Interviewer: The target is a bacterial cupin type-2 domain-containing protein, with this sequence: MALKTLFAALAAATLLAPAAHADPMPENSNQKPVVRTVFDQLTNIPGKSLEAVTVSYPPGAKSGAHHHASSAFIMAYVISGAIRSQVEGEPARIYQAGETWQEAPGAHHTISENASATDHAELLAVFLIDTGDGPLTTDDVTEDEPPR

The starting minibinder is: QPRRATARELRAAGERFARGAARRLTPEEAETPRDDARWFFDNLIELAGPDDDDEPVSLVPESPDDEEEFERKIRRLQERSRRRREAQQ

Designer: All structures and binding effects here are computed estimates that still need experimental confirmation.

Interviewer: Does the E9V/L77I variant outperform the starting design?

Designer: No, it is predicted to underperform. Binder Val9 sits against target Tyr77 and Gly98, which Glu9 only grazes, and binder Ile77 meets target Phe39 as the leucine does. However, hydrogen bonds to target Ala97 and Asp40 disappear elsewhere, which may outweigh the gain. The starting design remains the parent, the one each new swap is made on.

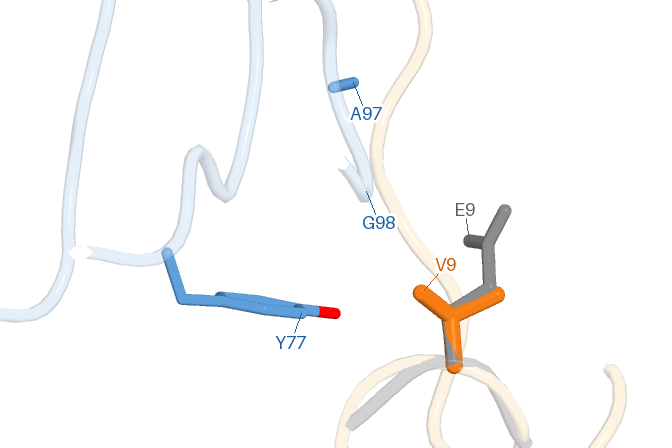
E9V beside target Tyr77, Ala97 and Gly98, with the old side chain gray, the new one orange and target residues blue. Only one of the repeated predictions is pictured each time, with dashes for its possible hydrogen bonds; the text counts only contacts that most of the models share.

Interviewer: Does V60I undermine what the parent already does well?

Designer: No, the prediction is that it builds on it. In a binder loop, Val60 touches target Thr54 and Glu122. Isoleucine, one carbon larger, also reaches target Ser56, while binder Ser58 and Leu59 gain hydrogen bonds to target Glu122. The loop probably fits the target's strands more snugly. V60I joins the parent.

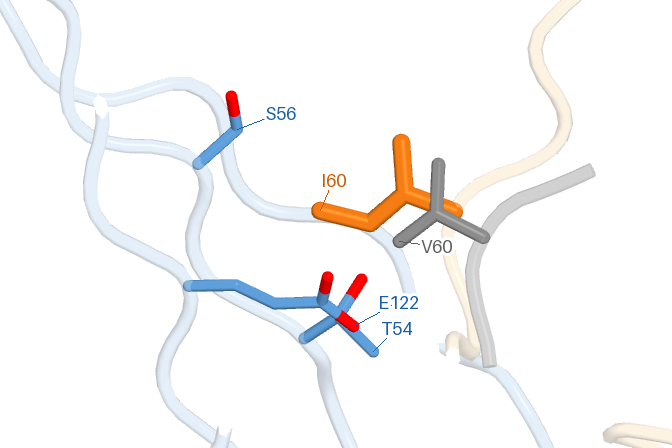
V60I with target Thr54, Ser56 and Glu122.

Interviewer: Would L25Q make the binder better?

Designer: Probably not; it looks worse in the model. Binder Leu25, in a loop, rests on target Leu128, whereas glutamine finds no lasting partner. A polar amide seems a poor substitute in that hydrophobic contact.

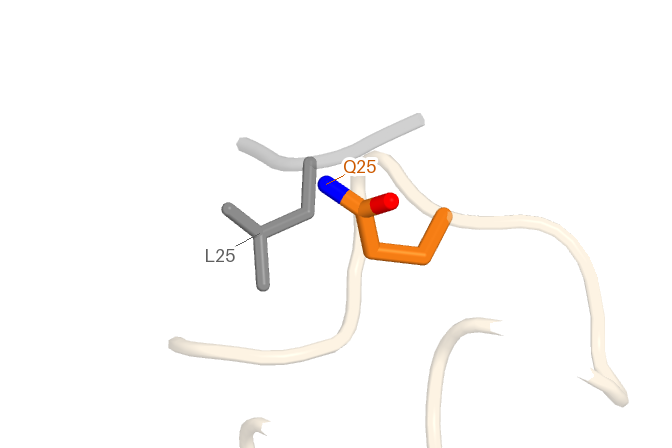
L25Q, with the old binder laid onto the new pose and no target residue near enough to draw.

Interviewer: Is F40L a favourable swap?

Designer: No, it is predicted to be unfavourable. Phe40, on the binder's second helix, spreads across target Phe39, Asp40, Gln41, Leu50, Glu51, Ala52 and Val126. Leucine retains only Phe39 of these. It is still hydrophobic, but apparently cannot cover the surface that the broad ring does.

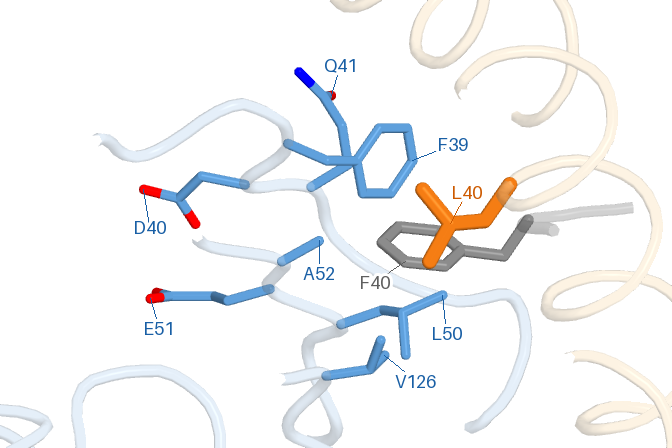
F40L among target Phe39, Gln41, Leu50, Ala52 and Val126.

Interviewer: Would you expect F40V/R85L to loosen the binder's hold?

Designer: Yes, the modelled hold loosens. Binder Val40 keeps only target Phe39 and Leu50, and in the third helix, binder position 85 shifts from target Leu42 to Thr43. Given the previous round, the missing ring is the likelier cause, though both swaps could contribute.

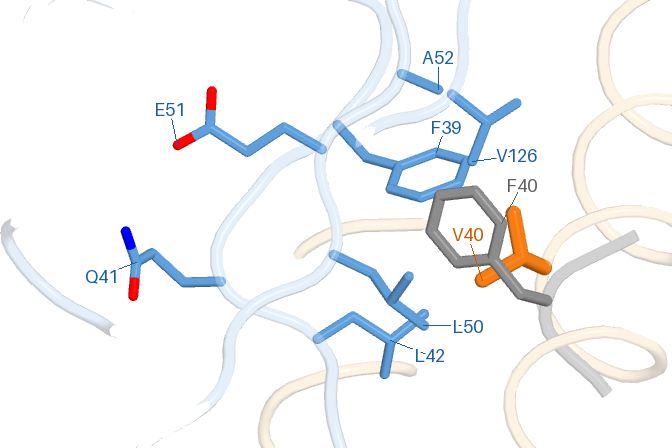
F40V among target Phe39, Leu50, Ala52 and Val126.

Interviewer: Is binding lower or higher after R4E/F40L?

Designer: Predicted binding is far lower. Binder Leu40 again keeps only target Phe39. Binder Glu4 still touches target Ser80 but lacks the arginine's salt bridge to target Glu122, and binder Asp36 lets go of target Thr43 and Asn44. Since F40L alone costs less, R4E seems to add harm here, perhaps by bringing two acids close.

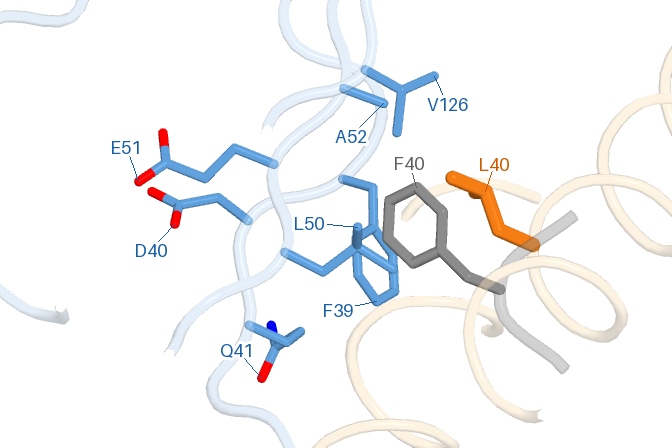
F40L in the R4E/F40L variant, with target Phe39, Leu50, Ala52 and Val126.

Interviewer: Does R4I outperform the parent?

Designer: No, they are predicted to perform alike, so the parent stays. Binder Ile4 keeps the contact with target Ser80 and gives up the salt bridge to target Glu122. That bridge therefore looks dispensable, suggesting that the glutamate's trouble comes from its negative charge or its pairing with F40L.

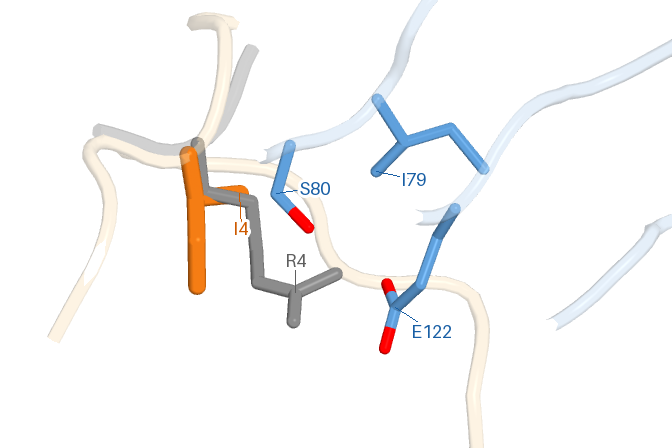
R4I beside target Ile79, Ser80 and Glu122.

Interviewer: Does E67R undermine the parent's binding?

Designer: Yes, severely, according to the prediction. Glu67, on the binder's third helix, forms a salt bridge with target Arg36. Arginine puts a positive charge beside that same residue, probably turning attraction into repulsion.

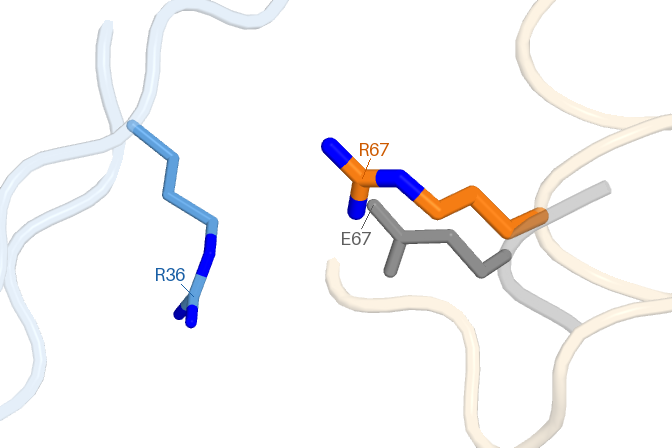
E67R beside target Arg36.

Interviewer: Would D36F/Q78R improve the binder?

Designer: Probably not; it looks far worse in the model. In the parent, binder Asp36 hydrogen-bonds to target Asn44, and binder Gln78 to target Asp40. The variant cannot be placed reliably on the target, so its new contacts are unknown and neither swap can be singled out.

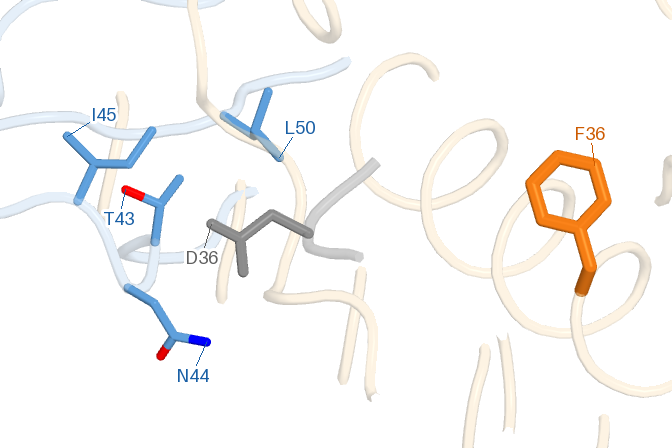
D36F, with the variant laid onto the parent's pose, near target Thr43, Asn44, Ile45 and Leu50.

Interviewer: Is A21T/V57F/R84S favourable for binding?

Designer: No, the computed effect is unfavourable. Binder Thr21 adds target Leu128 to the alanine's contact with target Phe73. Binder position 57 only brushes target Ile79 either way, and binder Ser84 loses the arginine's faint touch on target Gln41 and Asn44. These small shifts don't explain the decline.

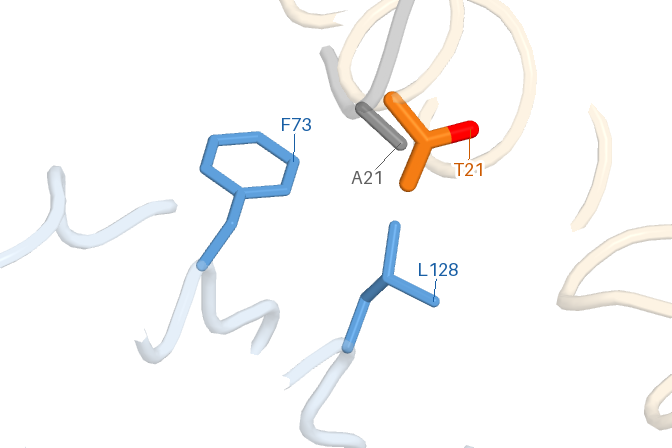
A21T with target Phe73 and Leu128.

Interviewer: Would you expect F17I/D36G to loosen the hold?

Designer: Yes, I expect it to loosen greatly. Phe17, on the binder's first helix, lies on target Leu50, Phe73, Met75 and Val126, while binder Asp36 holds the target loop at Asn44. No dependable bound arrangement emerges for the variant. Less hydrophobic coverage, lost hydrogen bonds and glycine's tendency to weaken helices could all contribute.

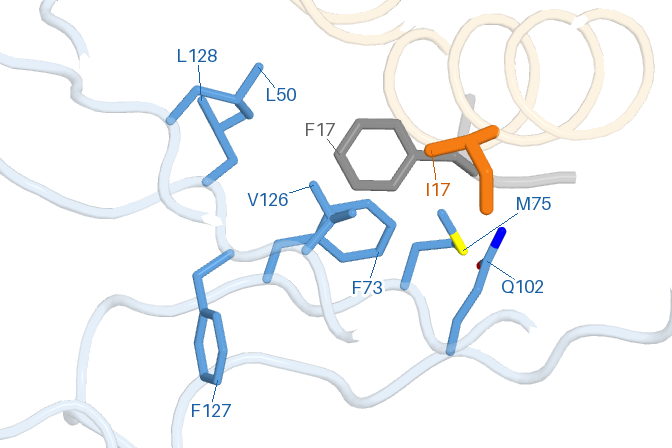
F17I among target Leu50, Phe73, Met75 and Val126.

Interviewer: Is binding lower or higher with I60R?

Designer: Much lower, as modelled. Binder Ile60 fits against target Thr54, Ser56 and Glu122. Arginine might seem a natural partner for that glutamate, but it makes only a backbone hydrogen bond to it, and binder Ser58 loses its own bond there. The site appears to prefer a compact, branched side chain.

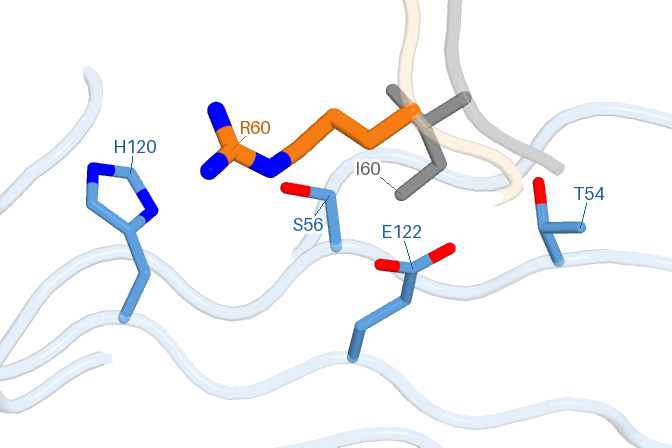
I60R with target Thr54, Ser56, His120 and Glu122.

Interviewer: Does R85G outperform the parent?

Designer: No, their predicted binding is alike, and the swap is not kept. Binder Arg85 leans on target Leu42, and glycine offers nothing in its place. This contact near the binder's end seems to matter little.

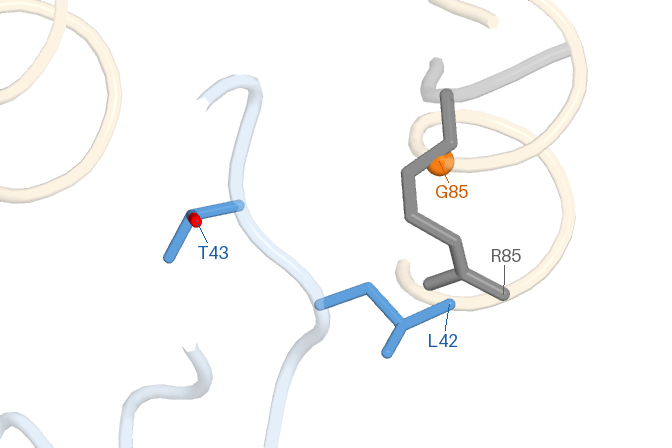
R85G near target Leu42 and Thr43.

Interviewer: Does A13T/F41Y undermine what the parent does well?

Designer: Yes, it is predicted to undermine it badly. Binder Thr13 keeps the alanine's contact with target Tyr77 and adds target Met75. Binder position 41 loses that methionine, retaining target Val126. The new hydroxyl groups may be poorly accommodated on this hydrophobic patch, or the larger residues may crowd each other; this round cannot separate their effects.

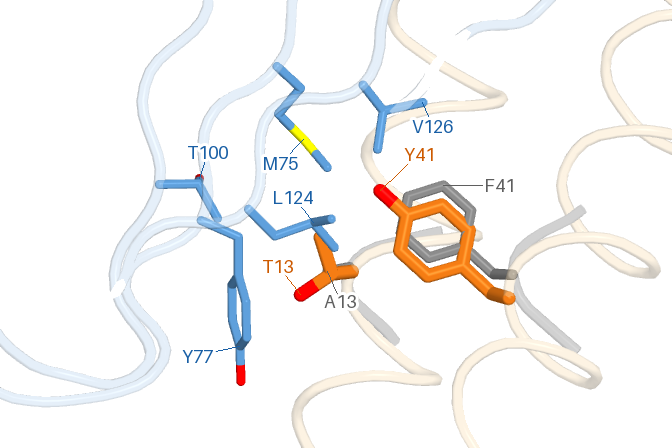
F41Y and A13T with target Met75, Tyr77, Leu124 and Val126.

Interviewer: Would I74R/Q78R make the binder better?

Designer: Probably, yes; predicted binding improves. On the third helix, binder Ile74 only skims target Val38 and Phe39, whereas Arg74 hydrogen-bonds to the backbone of target Thr37 and Val38 and lies against Phe39. Binder Arg78 also touches that ring and replaces the glutamine's hydrogen bonds to target Asp40 with a salt bridge. Arginine's long stem and charged tip plausibly suit this strand.

Both swaps enter the parent, with neither isolated as the cause. Because Q78R is tolerated here, D36F becomes the stronger suspect in the D36F/Q78R round.

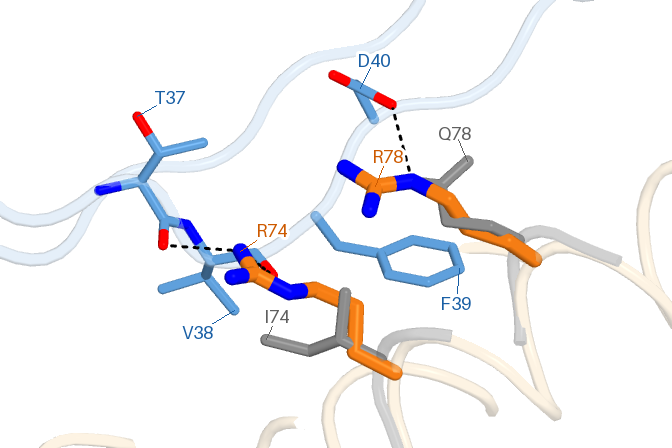
Q78R and I74R along target Thr37, Val38, Phe39 and Asp40.

Interviewer: Is L47F/R74Q/L77K a favourable change?

Designer: No, it is computed to be strongly unfavourable. Binder Leu47, Arg74 and Leu77 all gather around target Phe39 in the parent. The variant has no trustworthy placement, so I can only infer that extra bulk, a shorter hydrogen-bond donor and a new charge may disrupt that cluster.

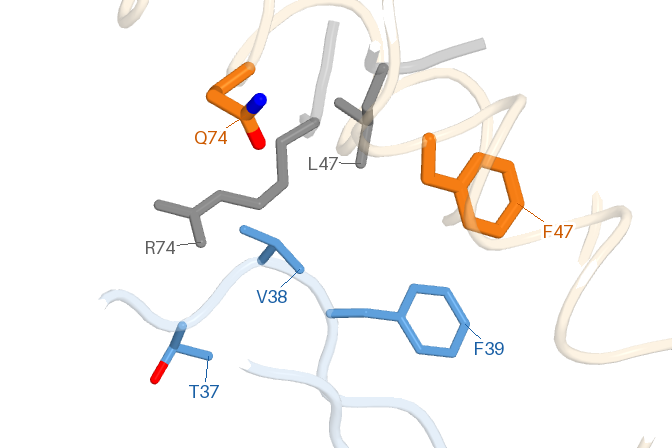
R74Q and L47F with target Thr37, Val38 and Phe39.

Interviewer: Would you expect E68A to loosen the hold?

Designer: No, the modelled hold is essentially unchanged, and the parent stays. Neither glutamate nor alanine at binder position 68 makes sustained contact with the target, unlike the neighbouring Glu67, so there is probably little to lose.

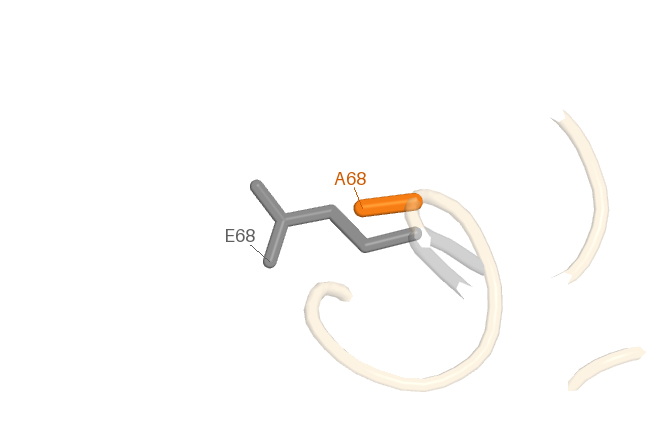
E68A, with no target residue near enough to draw.

Interviewer: Is binding lower or higher after R24Y/P33L/S81N?

Designer: Higher, by prediction. Binder Tyr24 keeps the arginine's contact with target Phe73 and extends to Ala104 and Pro105 in a target loop. Binder Pro33 touches target Ile45, whereas Leu33 meets target Leu128. Binder Asn81 rests on target Phe39 and hydrogen-bonds to target Gln41, both of which serine hardly reaches. Wider coverage may explain the gain, though no single swap can claim it. All three join the parent.

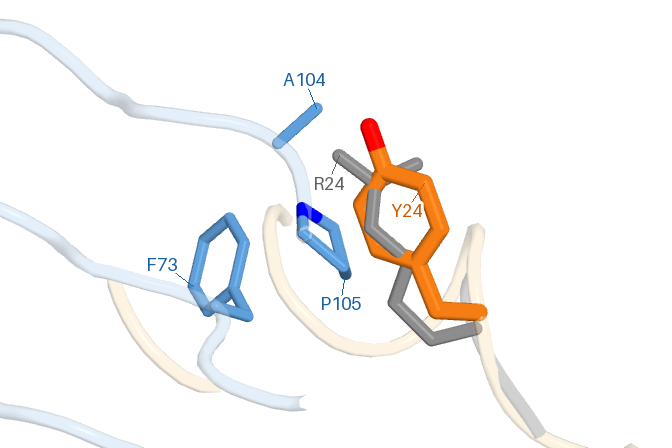
R24Y with target Phe73, Ala104 and Pro105.

Interviewer: Does A5F/P61D outperform that parent?

Designer: No, it is predicted to underperform. Binder Phe5 still touches target Tyr77 and Ile79, but the alanine's backbone hydrogen bond to Ile79 is gone, and binder Arg3 loses target Ala97. The ring may push this segment out of position. Binder Asp61 also loses the proline's contact with target Arg36 without forming a salt bridge, so either swap could be responsible.

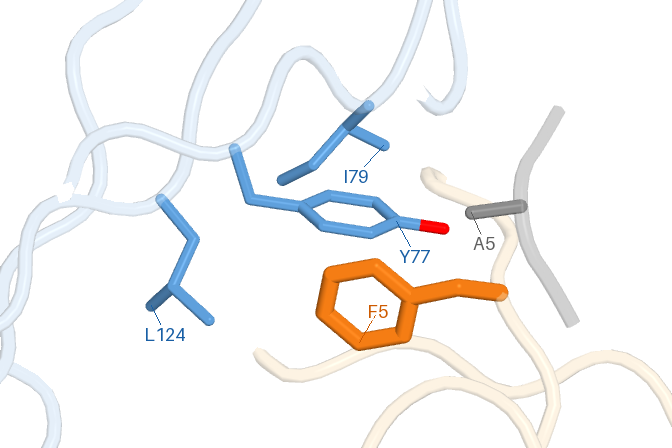
A5F with target Tyr77, Ile79 and Leu124.

Interviewer: Which design comes out best overall?

Designer: The one carrying R24Y/P33L/V60I/I74R/Q78R/S81N. It is predicted to bind far better than the start, and its interface is modelled with confidence. Its sequence is: QPRRATARELRAAGERFARGAARYLTPEEAETLRDDARWFFDNLIELAGPDDDDEPVSLIPESPDDEEEFERKRRRLRERNRRRREAQQ

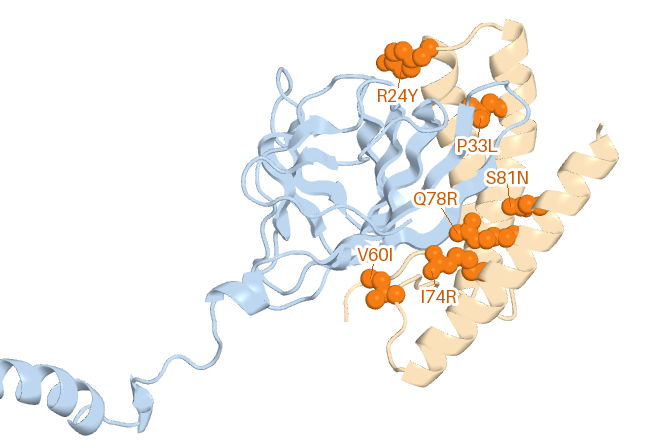
The whole final complex, with the target pale blue, the binder pale orange and side chains that differ from the start as orange spheres.

Interviewer: What does this target want from a binder?

Designer: The predictions favour broad hydrophobic coverage of its strands. The clearest case is binder Phe40 over target Leu50, Ala52 and Val126. Binder Phe17 and Phe41 probably matter too, although that evidence comes from combined swaps. Binder position 25 prefers leucine to glutamine, and position 60 does best with isoleucine.

Around that core, they favour matched polar partners: binder Glu67 for target Arg36, and probably binder Asp36 for target Asn44. Binder Arg74 and Arg78 help as a pair along the target strand from Thr37 to Asp40, and binder Tyr24, Leu33 and Asn81 help as a group. Binder positions 4, 68 and 85 each tolerate an uncharged replacement.

The predictions argue against shrinking the binder's central aromatic residues, adding polar groups to its hydrophobic contacts, or putting arginine at its positions 60 and 67. More tentatively, they favour keeping binder position 5 small enough for its backbone to pair with target Ile79, and leaving the cluster around target Phe39 intact.